# Minibinder mutations against cilia- and flagella-associated protein 36

Target, cilia- and flagella-associated protein 36 from Sinocyclocheilus (possibly a single domain): MADDSEWVLESIAGYLSSPDWLIPLADFTENKCSVFDDEDENKLTYTDIHQQYKQLVERLLQNHMQEVGISEQQFLHACSSFSKTKTLQAVFQPVVATDDFQMFRSLMVQKNMELQLQALHVIKERNGGLPECLTDGVDVVSELEQREMKILQEVLK

Starting design, a 65-residue minibinder: SEENEEELRRLQKMLEMYQEQLKEIMKQIEETDSDDEAEELMIAAFVVALMLIIIRIRMRKIRNQ

The two are predicted to dock like this:
Amino acid sequence: MADDSEWVLESIAGYLSSPDWLIPLADFTENKCSVFDDEDENKLTYTDIHQQYKQLVERLLQNHMQEVGISEQQFLHACSSFSKTKTLQAVFQPVVATDDFQMFRSLMVQKNMELQLQALHVIKERNGGLPECLTDGVDVVSELEQREMKILQEVLK
Amino acid sequence: SEENEEELRRLQKMLEMYQEQLKEIMKQIEETDSDDEAEELMIAAFVVALMLIIIRIRMRKIRNQ
């Protein structure tokens, strides 16, 4: 059979762009990101949350492979035969974060900042501005956007 | 079984090899100034991370038999 490796990798790439993958990961990051901040110190709970993330990723991939009939051996063979395909940058970060703690931490910090910005935008739209107790005289939205961009630049570099 | 323990030992060696390879790739991504090289390295990191995930899935299956 010609090129079982290409079929396997295409199935995985399609799955990694699908709601069956994206929704559980978004739920996990949204529910767990609040303890992550951009201070230099790594907290003890980060390791536990990272372990839970690994288990989720492994379960999701195992379930997809079972559903479509891809064995672990077929996958390993396909990966070792890998040739360049089109790049899906949004697909790379969640997978690499499974085995790179700093990328996992950055992903969680970025999601936490995203959620804070969304909440502030909702408050700003409803009130015609932000209450002073939330800002203390500072443009919080601009500051969070600048911090988010800085973190994103570090992840992409 | 003896076959299962031999396979687990083989998978553990592969796991350690690919873990070290991923660390080296991430270091090279951090050090490079070339956007084209960084993209190539990120694709390589993605493939290695997938292999690590699958190796751990297989090891867990063997342990839980």

The site was a mostly helical surface, where the target's L76, C79, F82, F92, V95 and V96 offered hydrophobic contact and its E58, E72 and D99 offered negative charge. The starting binder lay across it mainly through helix 2, which held every mutated position unless noted. All structures and binding outcomes here were computed, not measured.

## 1. V47A

Should the binder carry V47A, the prediction ran, its affinity would hold about steady. Valine had packed against the target's C79 and F82, and the smaller alanine reached only F82. The C79 contact seemed dispensable at this position, but nothing was gained, and the starting design was kept.

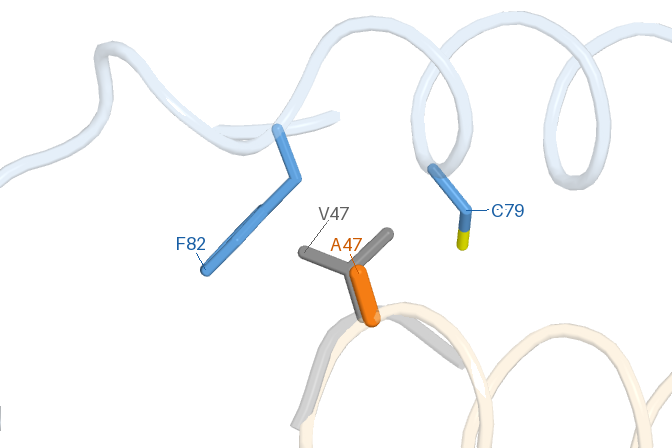
V47A beside target C79 and F82, with the old side chain gray, the new one orange and target residues blue. Only one of the repeated predictions is pictured each time, with dashes for its possible hydrogen bonds; the text goes by what most predictions agree on, which may be fewer bonds.

## 2. M51G

With M51G in place, predicted binding fell. Methionine had rested on the target's L76 and C79, and the variant could not be placed reliably. Glycine removes that hydrophobic cover and also tends to destabilize helices, so either effect could have contributed. M51 stayed.

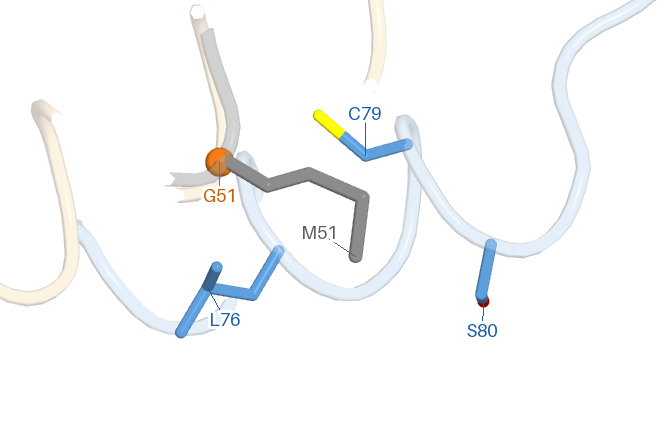
M51G with target L76, C79 and S80.

## 3. A45Y

In models of the complex, the A45Y variant bound less favorably than the starting design. Alanine had sat against the target's V96, while tyrosine left the binding mode uncertain. A large ring may not have fitted where a methyl group had. The mutation was dropped.

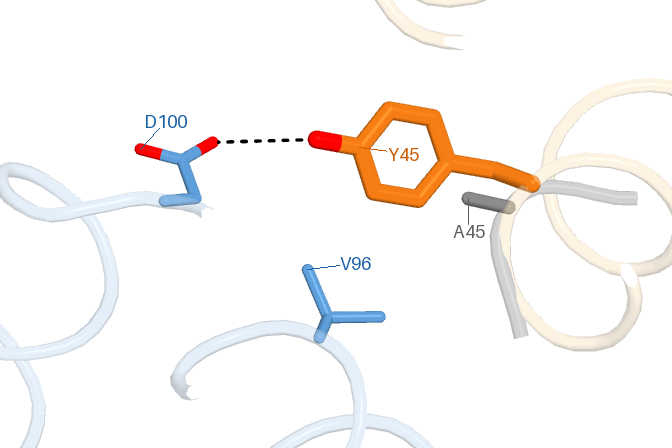
A45Y near target V96 and D100.

## 4. R56H

Were the binder to carry R56H, its affinity was expected to fall sharply. Arginine had packed on the target's E58 and formed salt bridges with E58 and D99. No dependable complex emerged with histidine, which is shorter and mostly uncharged, and so probably a poor partner for these acids. R56 was retained.

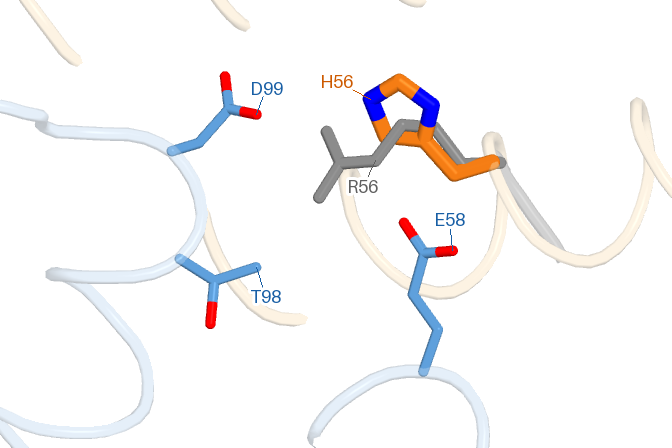
R56H with target E58, T98 and D99.

## 5. I43D

With I43D in place, computed binding rose greatly. Isoleucine had packed on the target's F82 and F92, whereas aspartate hydrogen-bonded to T87, including its backbone. The binder's A45 also gained contact with target F92, and its A49 with V96.

Position 43 apparently lay at the rim of the hydrophobic patch, where a short polar side chain could find partners and perhaps let the helix settle closer. This variant became the best design so far.

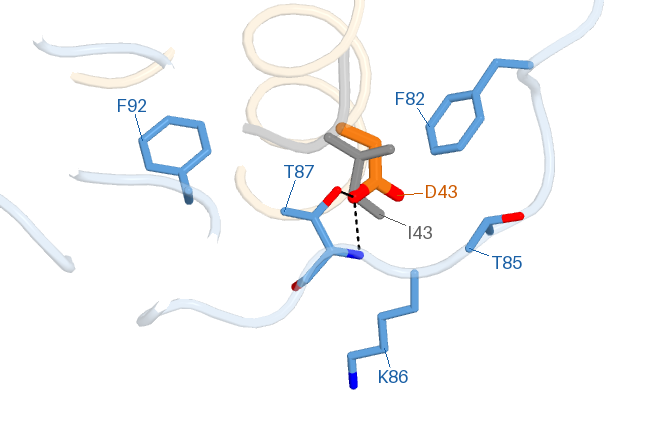
I43D among target F82, T85, K86, T87 and F92.

## 6. A49K, I54L and R58F

In the modelled complex, the variant with A49K, I54L and R58F bound more favorably than the best design so far. Phenylalanine 58 covered the target's M65, E72, F75 and L76, where arginine had touched only E72. Isoleucine 54 had occupied that same patch, and its replacement, leucine, lay on F75, L76 and C79. Lysine 49 gave up alanine's packing on V95 and V96 and found no lasting partner.

The binder also shifted. Its D43 gained a hydrogen bond to target Q89, and its F46 reached Q89 and V96, while its L22, M26 and M42 lost contact with D99, V96 and F92, respectively. Fuller hydrophobic coverage was a plausible reason for the gain, but no single mutation could be credited. All three were carried forward.

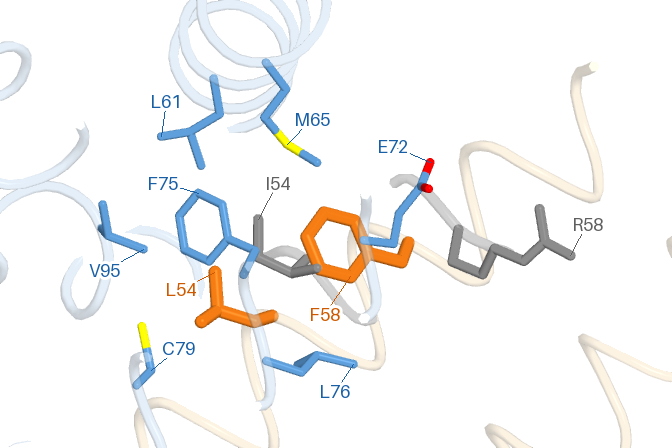
I54L and R58F against target M65, E72, F75, L76 and C79.

## 7. D43G, F58R and R60E

Should the binder carry D43G, F58R and R60E together, its affinity was predicted to drop steeply. The variant had no trustworthy placement on the target. In the best design so far, D43 had touched target T85, paired with K86 and hydrogen-bonded to Q89. F58 had covered the patch around F75, and R60 had formed a salt bridge with E58.

Glycine removed a polar side chain, arginine brought charge to a largely hydrophobic patch, and glutamate would face another acid. Their shares of the loss could not be separated, and none was kept.

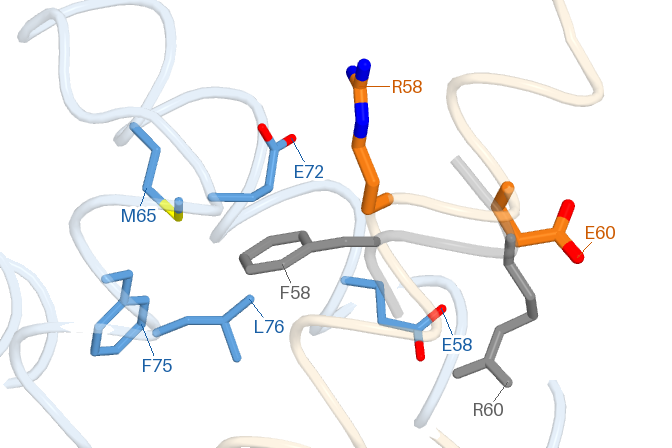
F58R and R60E with target E58, M65, E72, F75 and L76.

## 8. K61R

With K61R in place, predicted binding stayed roughly level. Like lysine, arginine packed on the target's Q62 and formed a salt bridge with E72, so either long, positive side chain seemed adequate. The binder's E7, in helix 1, also came close to the like-charged E72. K61 remained.

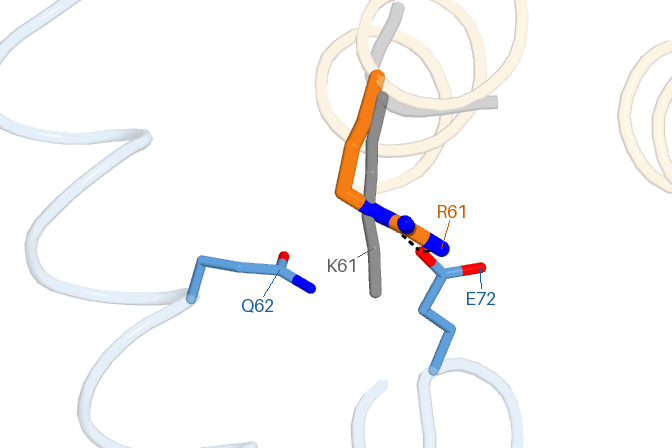
K61R beside target Q62 and E72.

## 9. F46H

As modelled, the F46H variant bound less favorably than the best design so far. Phenylalanine had packed on the target's Q89 and V96, but histidine kept only Q89, and the hydrogen bond from binder D43 to Q89 disappeared. The smaller, more polar ring probably covered this surface less well. It was not adopted.

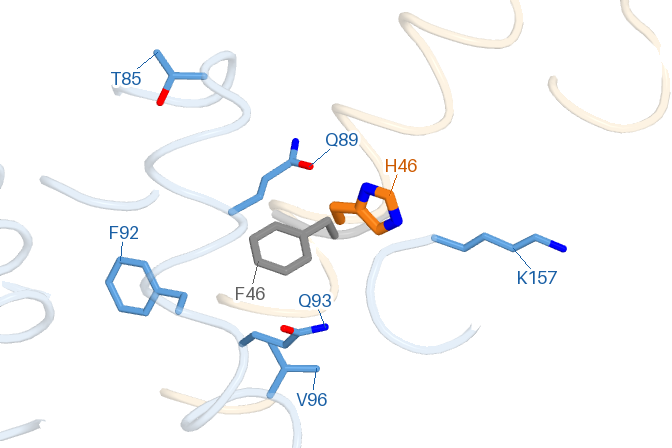
F46H near target Q89, F92, Q93 and V96.

## 10. F46L

Were the binder to carry F46L, a large fall in affinity was predicted. Leucine also kept the target's Q89 and lost V96. Since leucine is hydrophobic, the two substitutions together suggested that phenylalanine's size and flat shape mattered here. The contacts did not explain why leucine fared worse than histidine. F46 stayed.

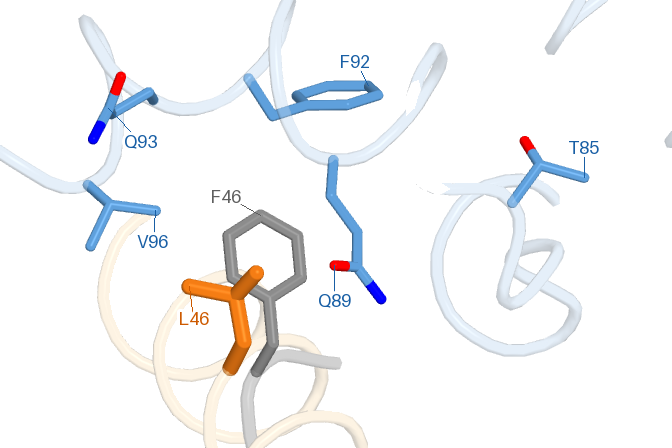
F46L with target Q89, F92, Q93 and V96.

## 11. I53L

With I53L in place, computed binding fell sharply. Isoleucine had touched the target's V96 and D99, and leucine touched V95 and D99. The binder's F46 gained target Q93 and its L50 gained V96. Farther along, however, its I55 lost L76, F58 lost F75 and K61 lost Q62.

The two side chains differ only in branching, so leucine's shape may have loosened the far end of the helix. The mutation was discarded.

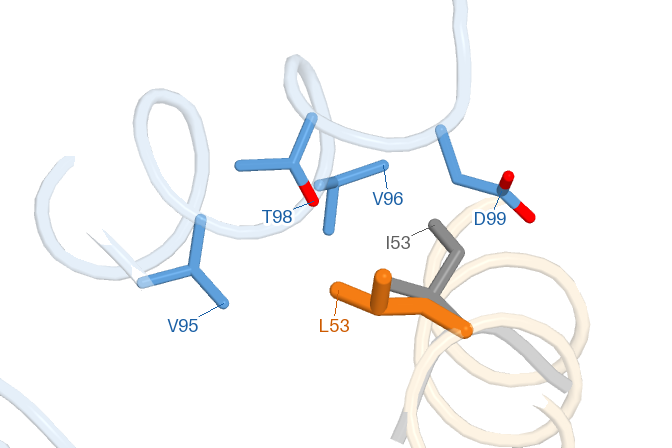
I53L against target V95, V96, T98 and D99.

## 12. F58K

In models of the complex, the F58K variant bound far less favorably than the best design so far. Phenylalanine had spanned the target's M65, E72, F75 and L76, and with lysine no clear binding mode was found. Although E72 offered an opposite charge, a flexible, charged chain apparently could not replace the ring on this mostly nonpolar patch. F58 was kept.

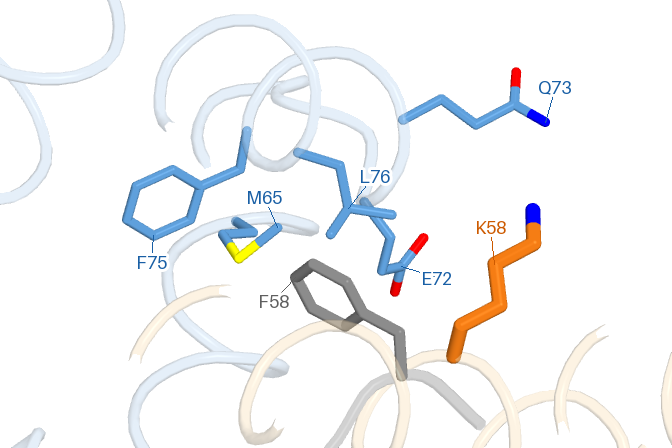
F58K with target M65, E72, F75 and L76.

## 13. V47I

Should the binder carry V47I, its affinity was expected to hold about steady. Valine and isoleucine both packed on the target's F82, and the extra carbon found no new partner. Together with the earlier alanine result, this suggested a position tolerant of modest size changes. V47 remained.

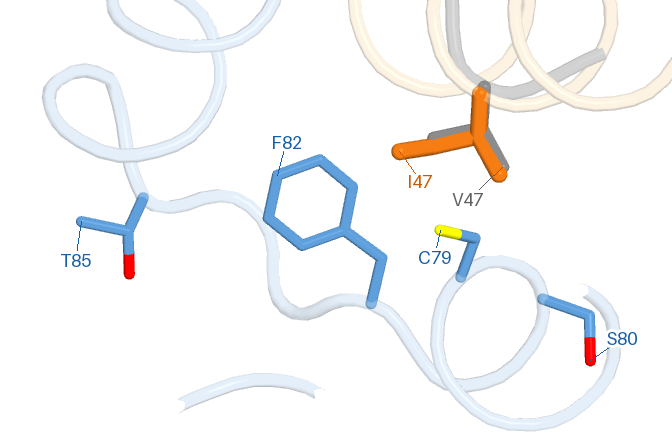
V47I near target C79, S80, F82 and T85.

## 14. F58Y

With F58Y in place, predicted binding fell steeply. Phenylalanine's fit against the target's M65, E72, F75 and L76 gave way to a complex too uncertain to interpret. Tyrosine adds only a hydroxyl, which may have lacked room or a hydrogen-bond partner. As with lysine, a polar tip seemed unwelcome, and F58 again stayed.

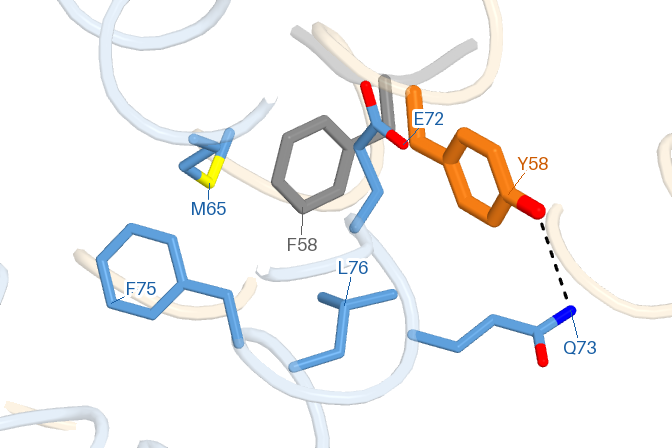
F58Y with target M65, E72, Q73, F75 and L76.

## 15. I53E

In the modelled complex, the I53E variant bound much less favorably than the best design so far. Where isoleucine had touched the target's V96 and D99, glutamate packed on V95, T98 and D99 and hydrogen-bonded to T98. The binder's F46 gained target Q93, and its L50 gained V95 and V96.

However, the new carboxylate lay close to the target's E58 and D99, and repulsion probably outweighed the added contacts. The mutation was dropped.

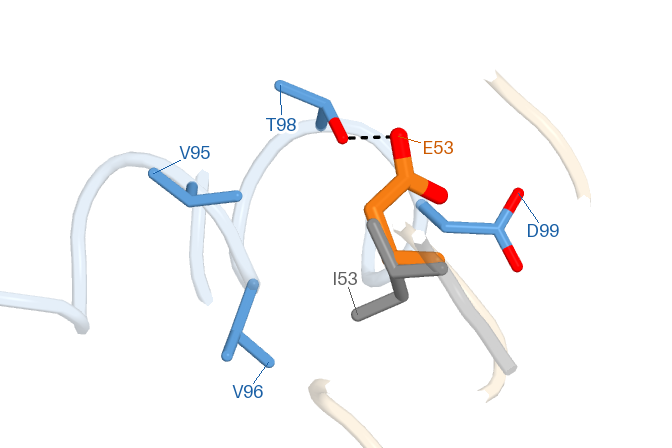
I53E beside target V95, V96, T98 and D99.

## 16. I53A

Were the binder to carry I53A, its affinity was predicted to rise. Alanine kept the target's D99 and gave up V96, while the binder's L50 gained V95 and V96 and its F46 gained Q93.

Those gains had also appeared with glutamate, and partly with leucine, so they could not explain the result alone. A small, neutral side chain may have allowed the closer packing without glutamate's charge or leucine's awkward bulk. This variant became the best design so far.

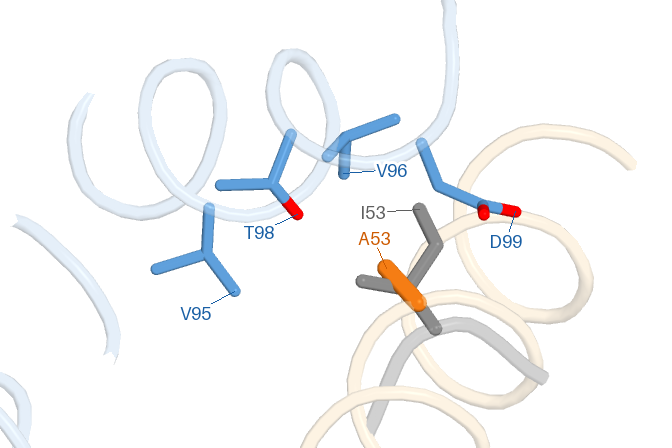
I53A with target V95, V96, T98 and D99.

## 17. L11N, L50F and I57L

With L11N, L50F and I57L in place, computed binding fell. Position 11, in helix 1, went from grazing the target's L76 to grazing Q73. Phenylalanine 50 met the same residues as leucine had: C79, F82, F92, V95 and V96. Position 57 left E58 for K54 and T98.

The binder's A53 gained target V95 and its R60 hydrogen-bonded to Q51, but its F46 lost Q93 and its E7 approached the like-charged E72. The contacts pointed to no single cause, and none of the three mutations was kept.

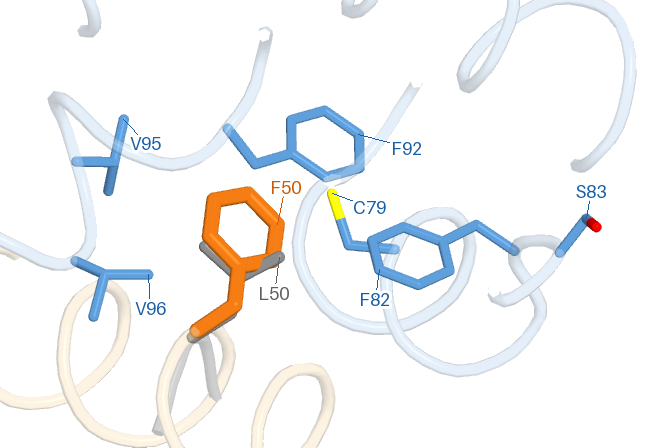
L50F among target C79, F82, F92, V95 and V96.

## The final design

The best design overall came from step 16. It carried I43D, A49K, I53A, I54L and R58F, had a confidently modelled interface, and was predicted to bind far more favorably than the start.

Final sequence: SEENEEELRRLQKMLEMYQEQLKEIMKQIEETDSDDEAEELMDAAFVVKLMLALIRIFMRKIRNQ

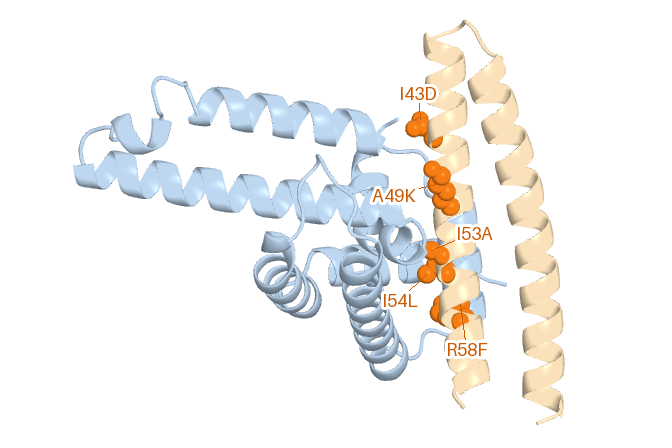
The final complex, with the target pale blue, the binder pale orange and side chains that differ from the start as orange spheres.

## What this target wanted from a binder

The predictions favored a helix with a hydrophobic center. The binder's L50, M51 and L54 covered the target surface around L76, C79 and V95, with a phenylalanine toward each end: F46 on Q89, F92, Q93 and V96, and F58 on M65, E72, F75 and L76. Position 53 did best with a small, neutral side chain, while position 47 accepted alanine, valine or isoleucine.

Around that center, the models favored complementary charge. The binder's D43 paired with target K86 and hydrogen-bonded to Q89. Its R56, R60 and K61 met D99, E58 and E72, respectively, and arginine served about as well at 61. Its K49 also paired with D100 in the final model, though that mutation was never tested alone.

The predictions argued against histidine or leucine at 46, lysine or tyrosine at 58, and leucine or glutamate at 53. In the starting design, they also disfavored glycine at 51, a bulky tyrosine at 45, and trading the arginine at 56 for histidine.